The starting design was a 79-residue helical minibinder, modelled against a SnoaL-like domain-containing protein from Pseudomonadota.

Target: MGRVGAVHSQSPQAVVHAQLDAYNAKDIDALLATYAPDAEQYTLHGERLAQGHAQLRERFLTRFAEPDLHARLLSRTVLGSTAVDAELITRNFPEGPGTVEMLCIYEVVEGRIWRASFAIGQKRPGTPPPAG

Starting binder: MRRLSPEELERRFAIARIELRRAVRLARRRNSPDERDLRRLLRRFRRAARQGRKRAWYDEAYALLGAFAEYLEKYGGYR

The binder's helix 1 lay along a charged surface including target E47, R59 and R63, while helix 3 rested on the loop around target P94. Its tail, ending in Y78 and R79, reached toward the target's strands. All structures and binding effects here were computed, not measured.

## Candidate 1

R30->Q changed a helix 1 arginine that formed a salt bridge with target E47. Predicted association was strongly disfavored relative to the parent, the best design so far. No reliable pose emerged, suggesting that this design depended on the charge pair.

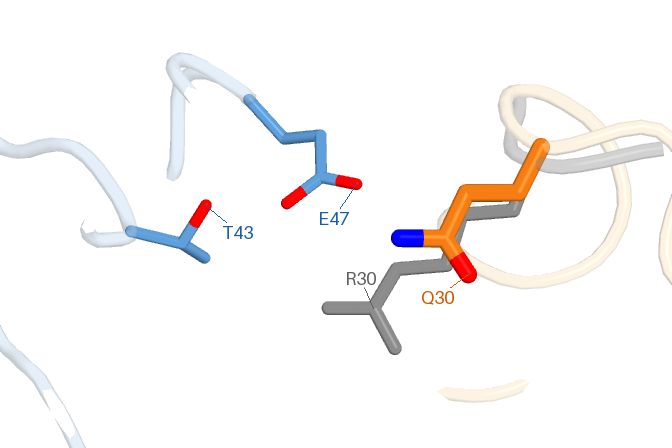
R30->Q laid onto the parent's pose, with the old side chain gray, the new one orange, and target T43 and E47 blue. Dashes in these pictures mark polar contacts in a single prediction; a bond that most other predictions lack is treated as absent in the text.

## Candidate 2

In R12->Y/G77->Y/R79->Y, binder R12 had touched target G96, and G77 had made a backbone hydrogen bond to target R91. Binder R79 had paired with target E87 and hydrogen-bonded to target Q19 and Y106. In silico, this looked like a large downgrade. The binder could not be placed confidently, perhaps because of crowding, but no single mutation could be blamed.

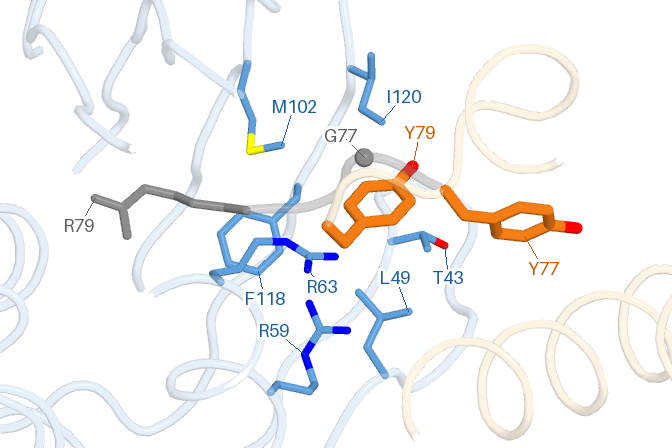
R79->Y and G77->Y near target R59, R63 and F118.

## Candidate 3

R22->S shortened a helix 1 arginine that hydrogen-bonded to target T62 and lay against the like-charged target R59. The mutation lowered predicted affinity. Serine kept no steady contact, so losing the hold on T62 probably outweighed any relief from repulsion.

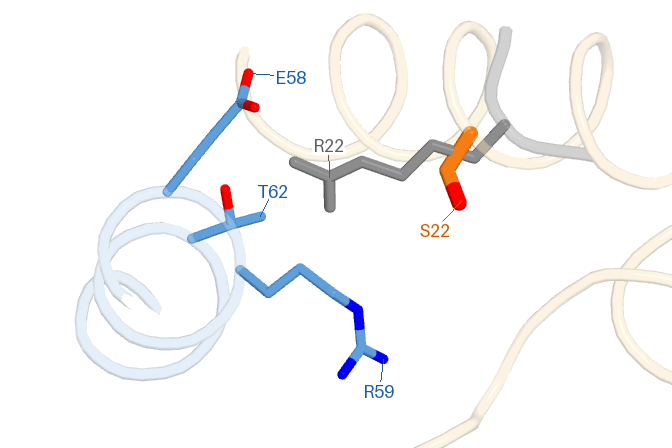
R22->S beside target E58, R59 and T62.

## Candidate 4

L65->Y enlarged a helix 3 leucine resting on target P94. Modelled association was heavily disfavored compared with the parent. No dependable pose remained, possibly because the ring was too bulky for this spot.

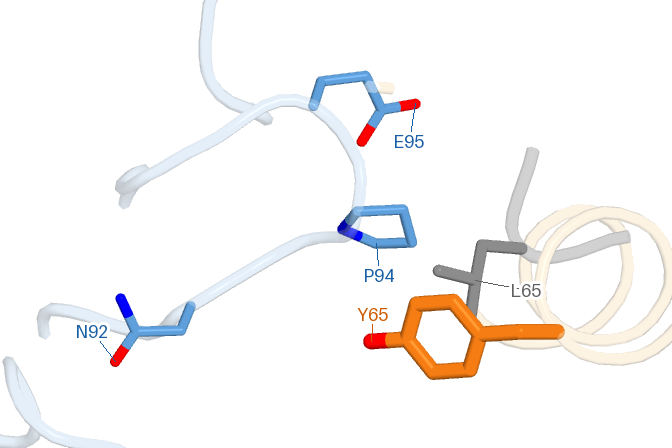
L65->Y beside target N92, P94 and E95.

## Candidate 5

R79->P replaced the terminal arginine, which reached past target Y23, I89, M102 and F118 to its polar partners. The computation pointed to a downgrade. Proline still touched target Y23, M102 and F118, but lost the salt bridge and hydrogen bonds, a likely cost. Binder G77 also lost its bond to target R91.

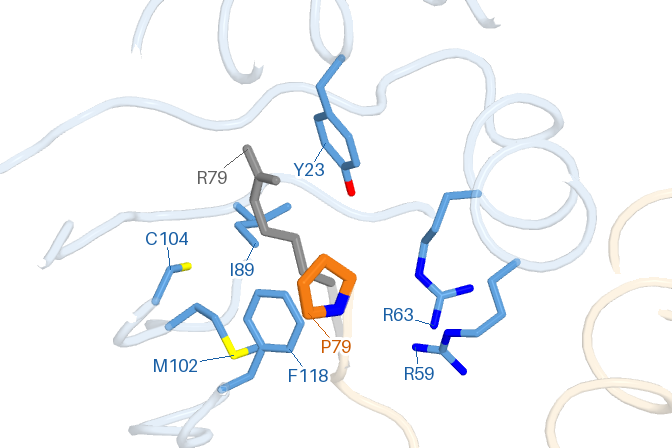
R79->P among target Y23, M102 and F118.

## Candidate 6

Y78->L removed a tail ring that lay against target T43, L49, F118 and I120. This sharply lowered predicted affinity. The pose became uncertain, suggesting that leucine, although hydrophobic, could not cover the patch as a broad ring did.

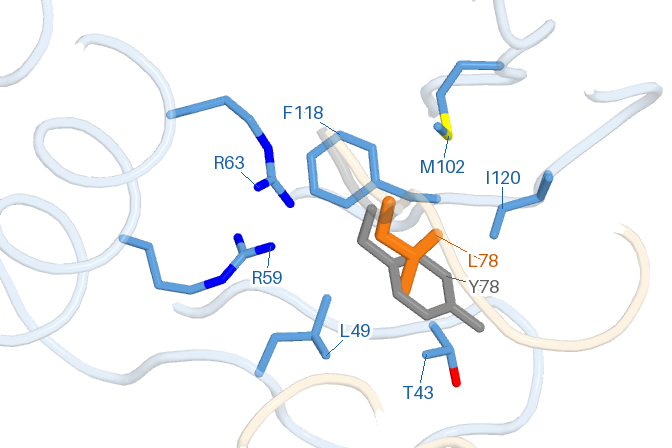
Y78->L among target T43, L49, F118 and I120.

## Candidate 7

R79->K kept the positive charge of the arginine that bonded to target E87, Q19 and Y106. Association was predicted to be far less favorable than the parent's. Lysine retained the salt bridge and the bond to target Y106, but lost target Q19 and M102. Arginine's flat, branched head probably serves several partners better than a single amine can, though the contacts did not explain why proline had cost less.

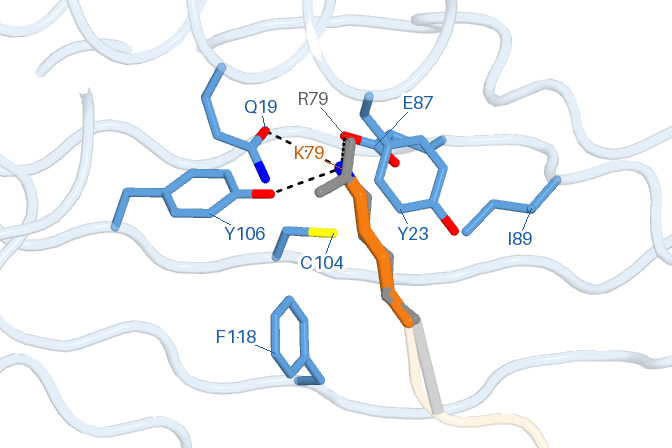
R79->K among target Q19, E87 and Y106.

## Candidate 8

R79->L put a hydrophobic side chain where arginine had met target E87. In silico, it looked like a major downgrade. No trustworthy pose was found, plausibly because leucine could not satisfy the pocket's polar groups.

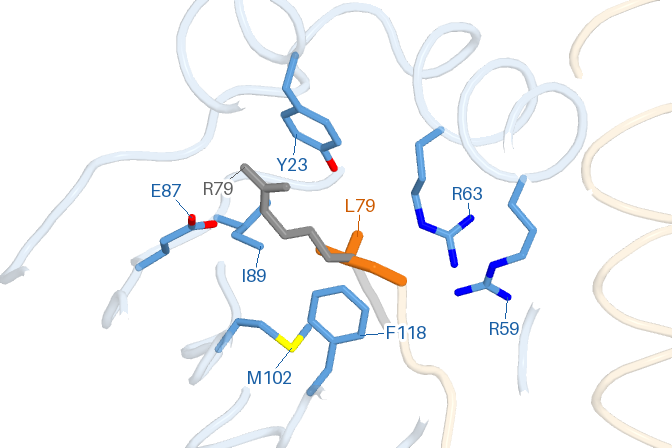
R79->L among target Y23, E87 and I89.

## Candidate 9

A69->K lengthened a helix 3 alanine touching target E95. It reduced modelled affinity. Lysine touched E95 without forming a salt bridge, while binder I15 left target A65 and binder L72 left target F93. Despite new polar contacts elsewhere, the long side chain may have disturbed the packing.

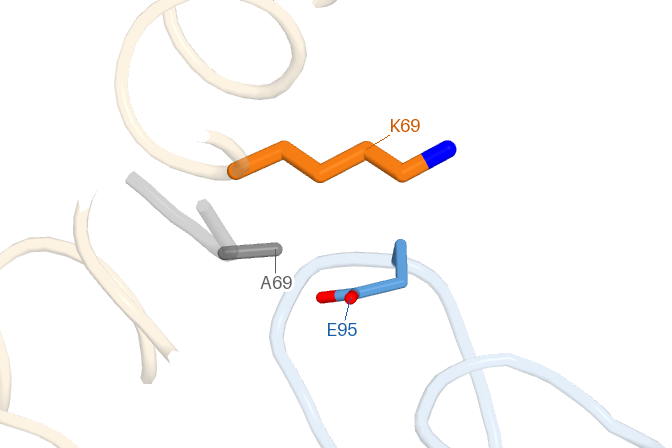
A69->K beside target E95.

## Candidate 10

A16->S added a hydroxyl to a helix 1 alanine lying against target P94. Predicted association was favored over the parent, and this candidate became the new parent. Serine only grazed P94, so the contacts left the gain unexplained.

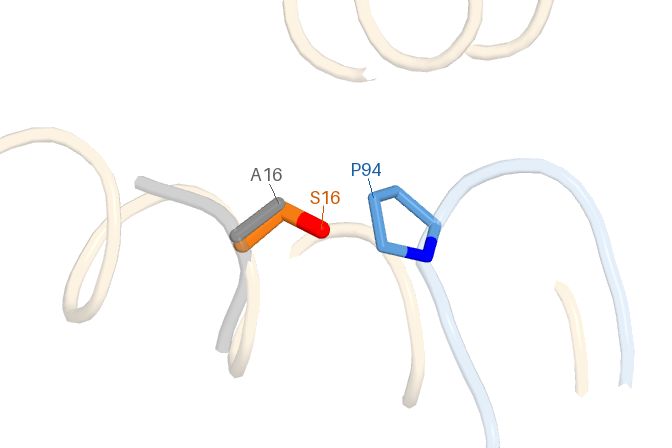
A16->S beside target P94.

## Candidate 11

In I15->L/I18->D/R79->W, the two helix 1 isoleucines had touched target A65 and E66 (I15) and target T62 (I18), while the arginine had paired with target E87. The computed result was a steep downgrade. No reliable pose remained. Earlier candidates made the loss of arginine a likely cause, but the other mutations could have contributed.

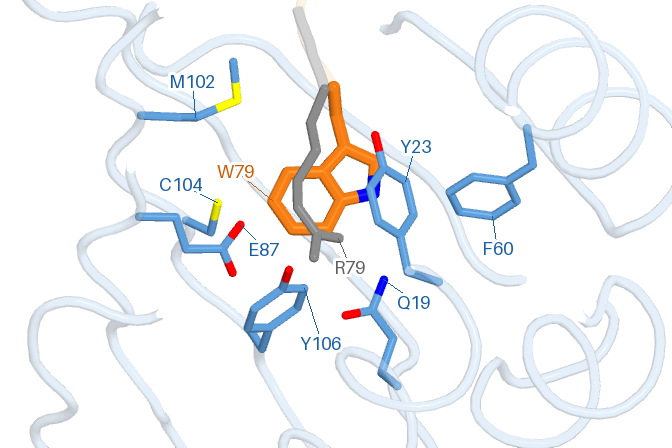
R79->W among target Q19, Y23, E87 and Y106.

## Candidate 12

L72->Y changed a helix 3 leucine nestled against target F93, P94 and K123. It raised predicted affinity and was carried forward. Tyrosine gave up K123, kept F93 and P94, and hydrogen-bonded to target R91. Its ring probably preserved the packing while its hydroxyl added a polar anchor.

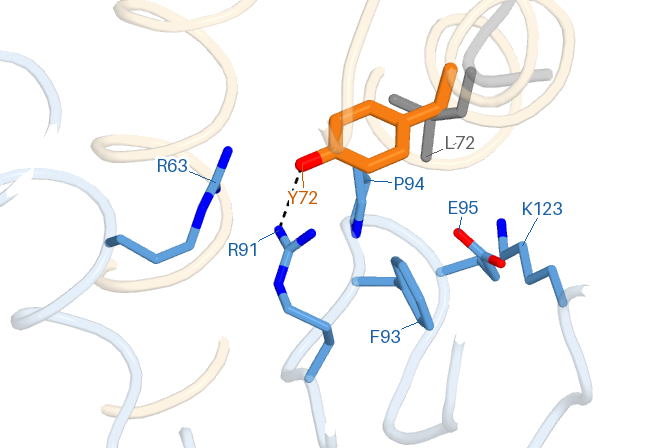
L72->Y beside target R91, F93 and P94.

## Candidate 13

R11->F/S16->A/R30->K altered helix 1 residues that had, respectively, touched target P67, grazed target P94 and paired with target E47. Modelled association was disfavored relative to the parent. Binder F11 touched target A65, binder A16 had no steady partner, and binder K30 kept the salt bridge. Undoing the earlier serine gain may have mattered, but it was not isolated here.

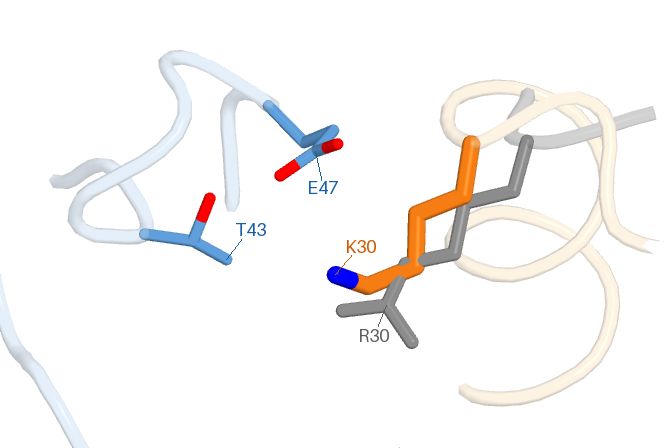
R30->K beside target T43 and E47.

## Candidate 14

R30->Q again replaced the arginine paired with target E47, now in a parent carrying S16 and Y72. In silico, it looked like a downgrade. Glutamine still touched E47, so the missing salt bridge was the likely cost. The penalty was milder than before, perhaps because this parent was better anchored elsewhere.

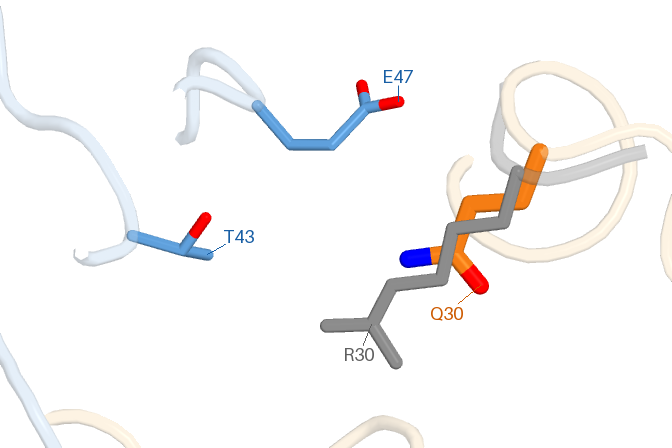
R30->Q beside target T43 and E47.

## Candidate 15

E19->Q/R22->A/R30->Q neutralized three helix 1 residues that formed salt bridges with target R63, E58 and E47, respectively. The first two also sat near like charges, target E66 and R59. Together the mutations raised predicted affinity, and all three entered the parent.

Binder Q19 hydrogen-bonded to target E66 and the backbone of target N92. Binder A22 rested on target T62, and binder Q30 bonded to the backbone of target R48. Less repulsion and new hydrogen bonds may have outweighed the lost salt bridges. The credit belonged to the combination, especially as R30->Q alone had twice been unfavorable.

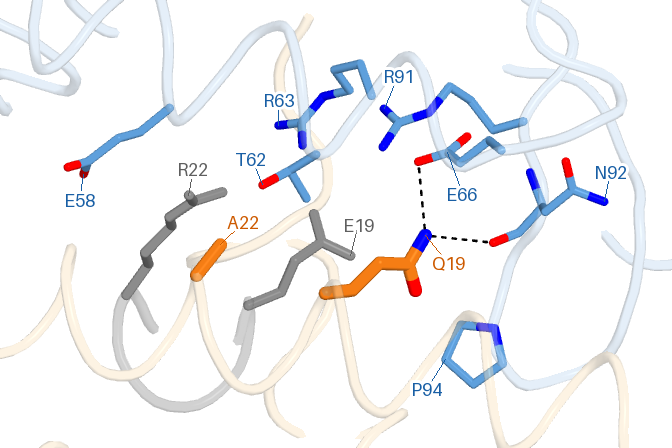
E19->Q and R22->A near target T62, R63, E66 and N92.

## Candidate 16

S5->T/A22->S/A69->D changed a loop serine with no steady target contact and two alanines touching target T62 and P94, respectively. Predicted association was on par with the parent, which was retained. Binder S22 added a hydrogen bond to target E58, while binder D69 sat near the like-charged target E95. These effects may have cancelled.

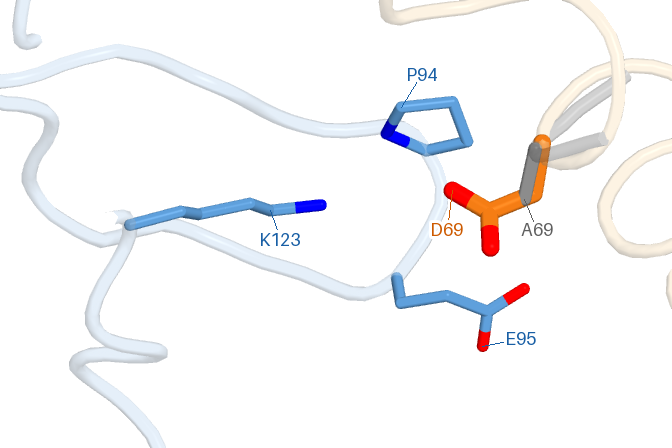
A69->D beside target P94, E95 and K123.

## Candidate 17

In Y72->F/Y78->R/R79->F, binder Y72 had bonded to target R91, binder Y78 had covered the patch around target L49, and binder R79 had paired with target E87. The computation indicated a large downgrade. The pose shifted: binder R78 took over the E87 pocket, binder F79 lay on target L49 and F118, and binder F72 moved to target T43 and I120. Seating an arginine one position earlier apparently pulled the binder off target R91 and the P94 loop.

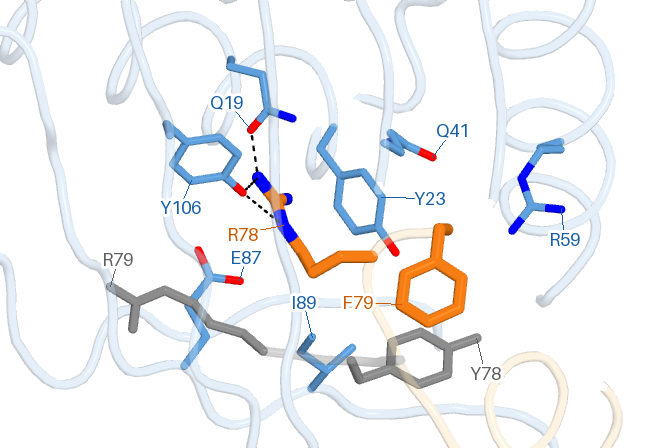
Y78->R and R79->F near target Y23, E87 and Y106, with the parent laid onto the new pose.

## Candidate 18

S5->T alone added a methyl group to the loop serine, which had no steady partner on the target. It left predicted affinity about unchanged, and the parent was kept. Threonine made no lasting contact either, the likely reason.

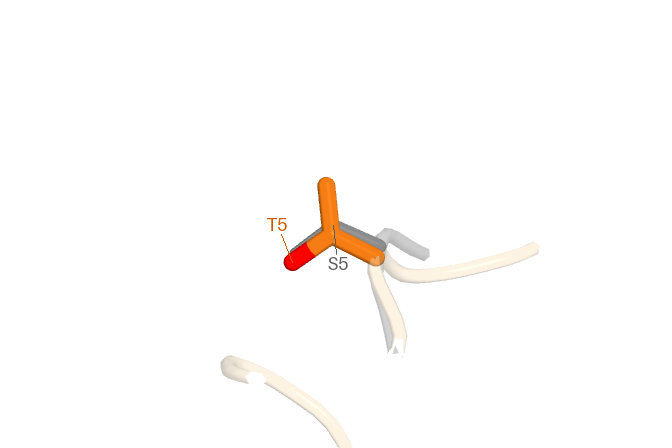
S5->T, with no target residue near enough to be drawn.

## The resulting design

Candidate 15 was the best overall, carrying A16->S/E19->Q/R22->A/R30->Q/L72->Y. Its interface was modelled with confidence, and its predicted binding was far better than the starting design's.

Final binder: MRRLSPEELERRFAISRIQLRAAVRLARRQNSPDERDLRRLLRRFRRAARQGRKRAWYDEAYALLGAFAEYYEKYGGYR

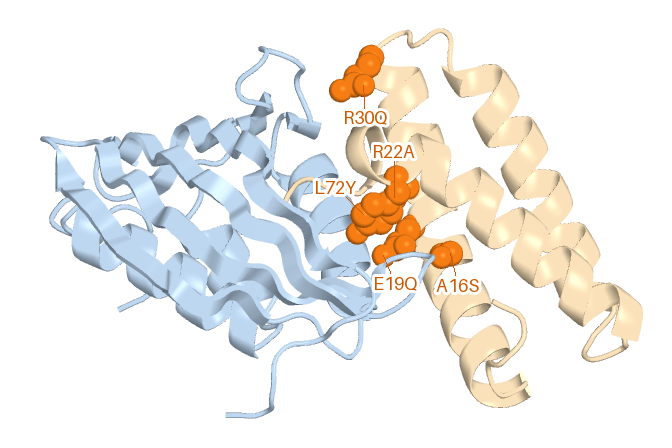
The final complex, with the target pale blue, the binder pale orange, and side chains that differ from the start as orange spheres.

Above all, the predictions favored keeping the binder's tail: an aromatic tyrosine at 78 over target T43, L49, F118 and I120, and an arginine at 79 reaching target E87, Q19 and Y106. On helix 3, they favored leucine at 65 and a small alanine at 69 against target P94, with tyrosine at 72 packing there and bonding to target R91. On helix 1, they favored serine at 16 and the neutral set of Q19, A22 and Q30, taken together.

They argued against replacing binder R79, even with lysine, or moving the arginine along the tail. They also disfavored leucine at 78, tyrosine at 65, lysine at 69, and making R22->S or R30->Q as a lone mutation.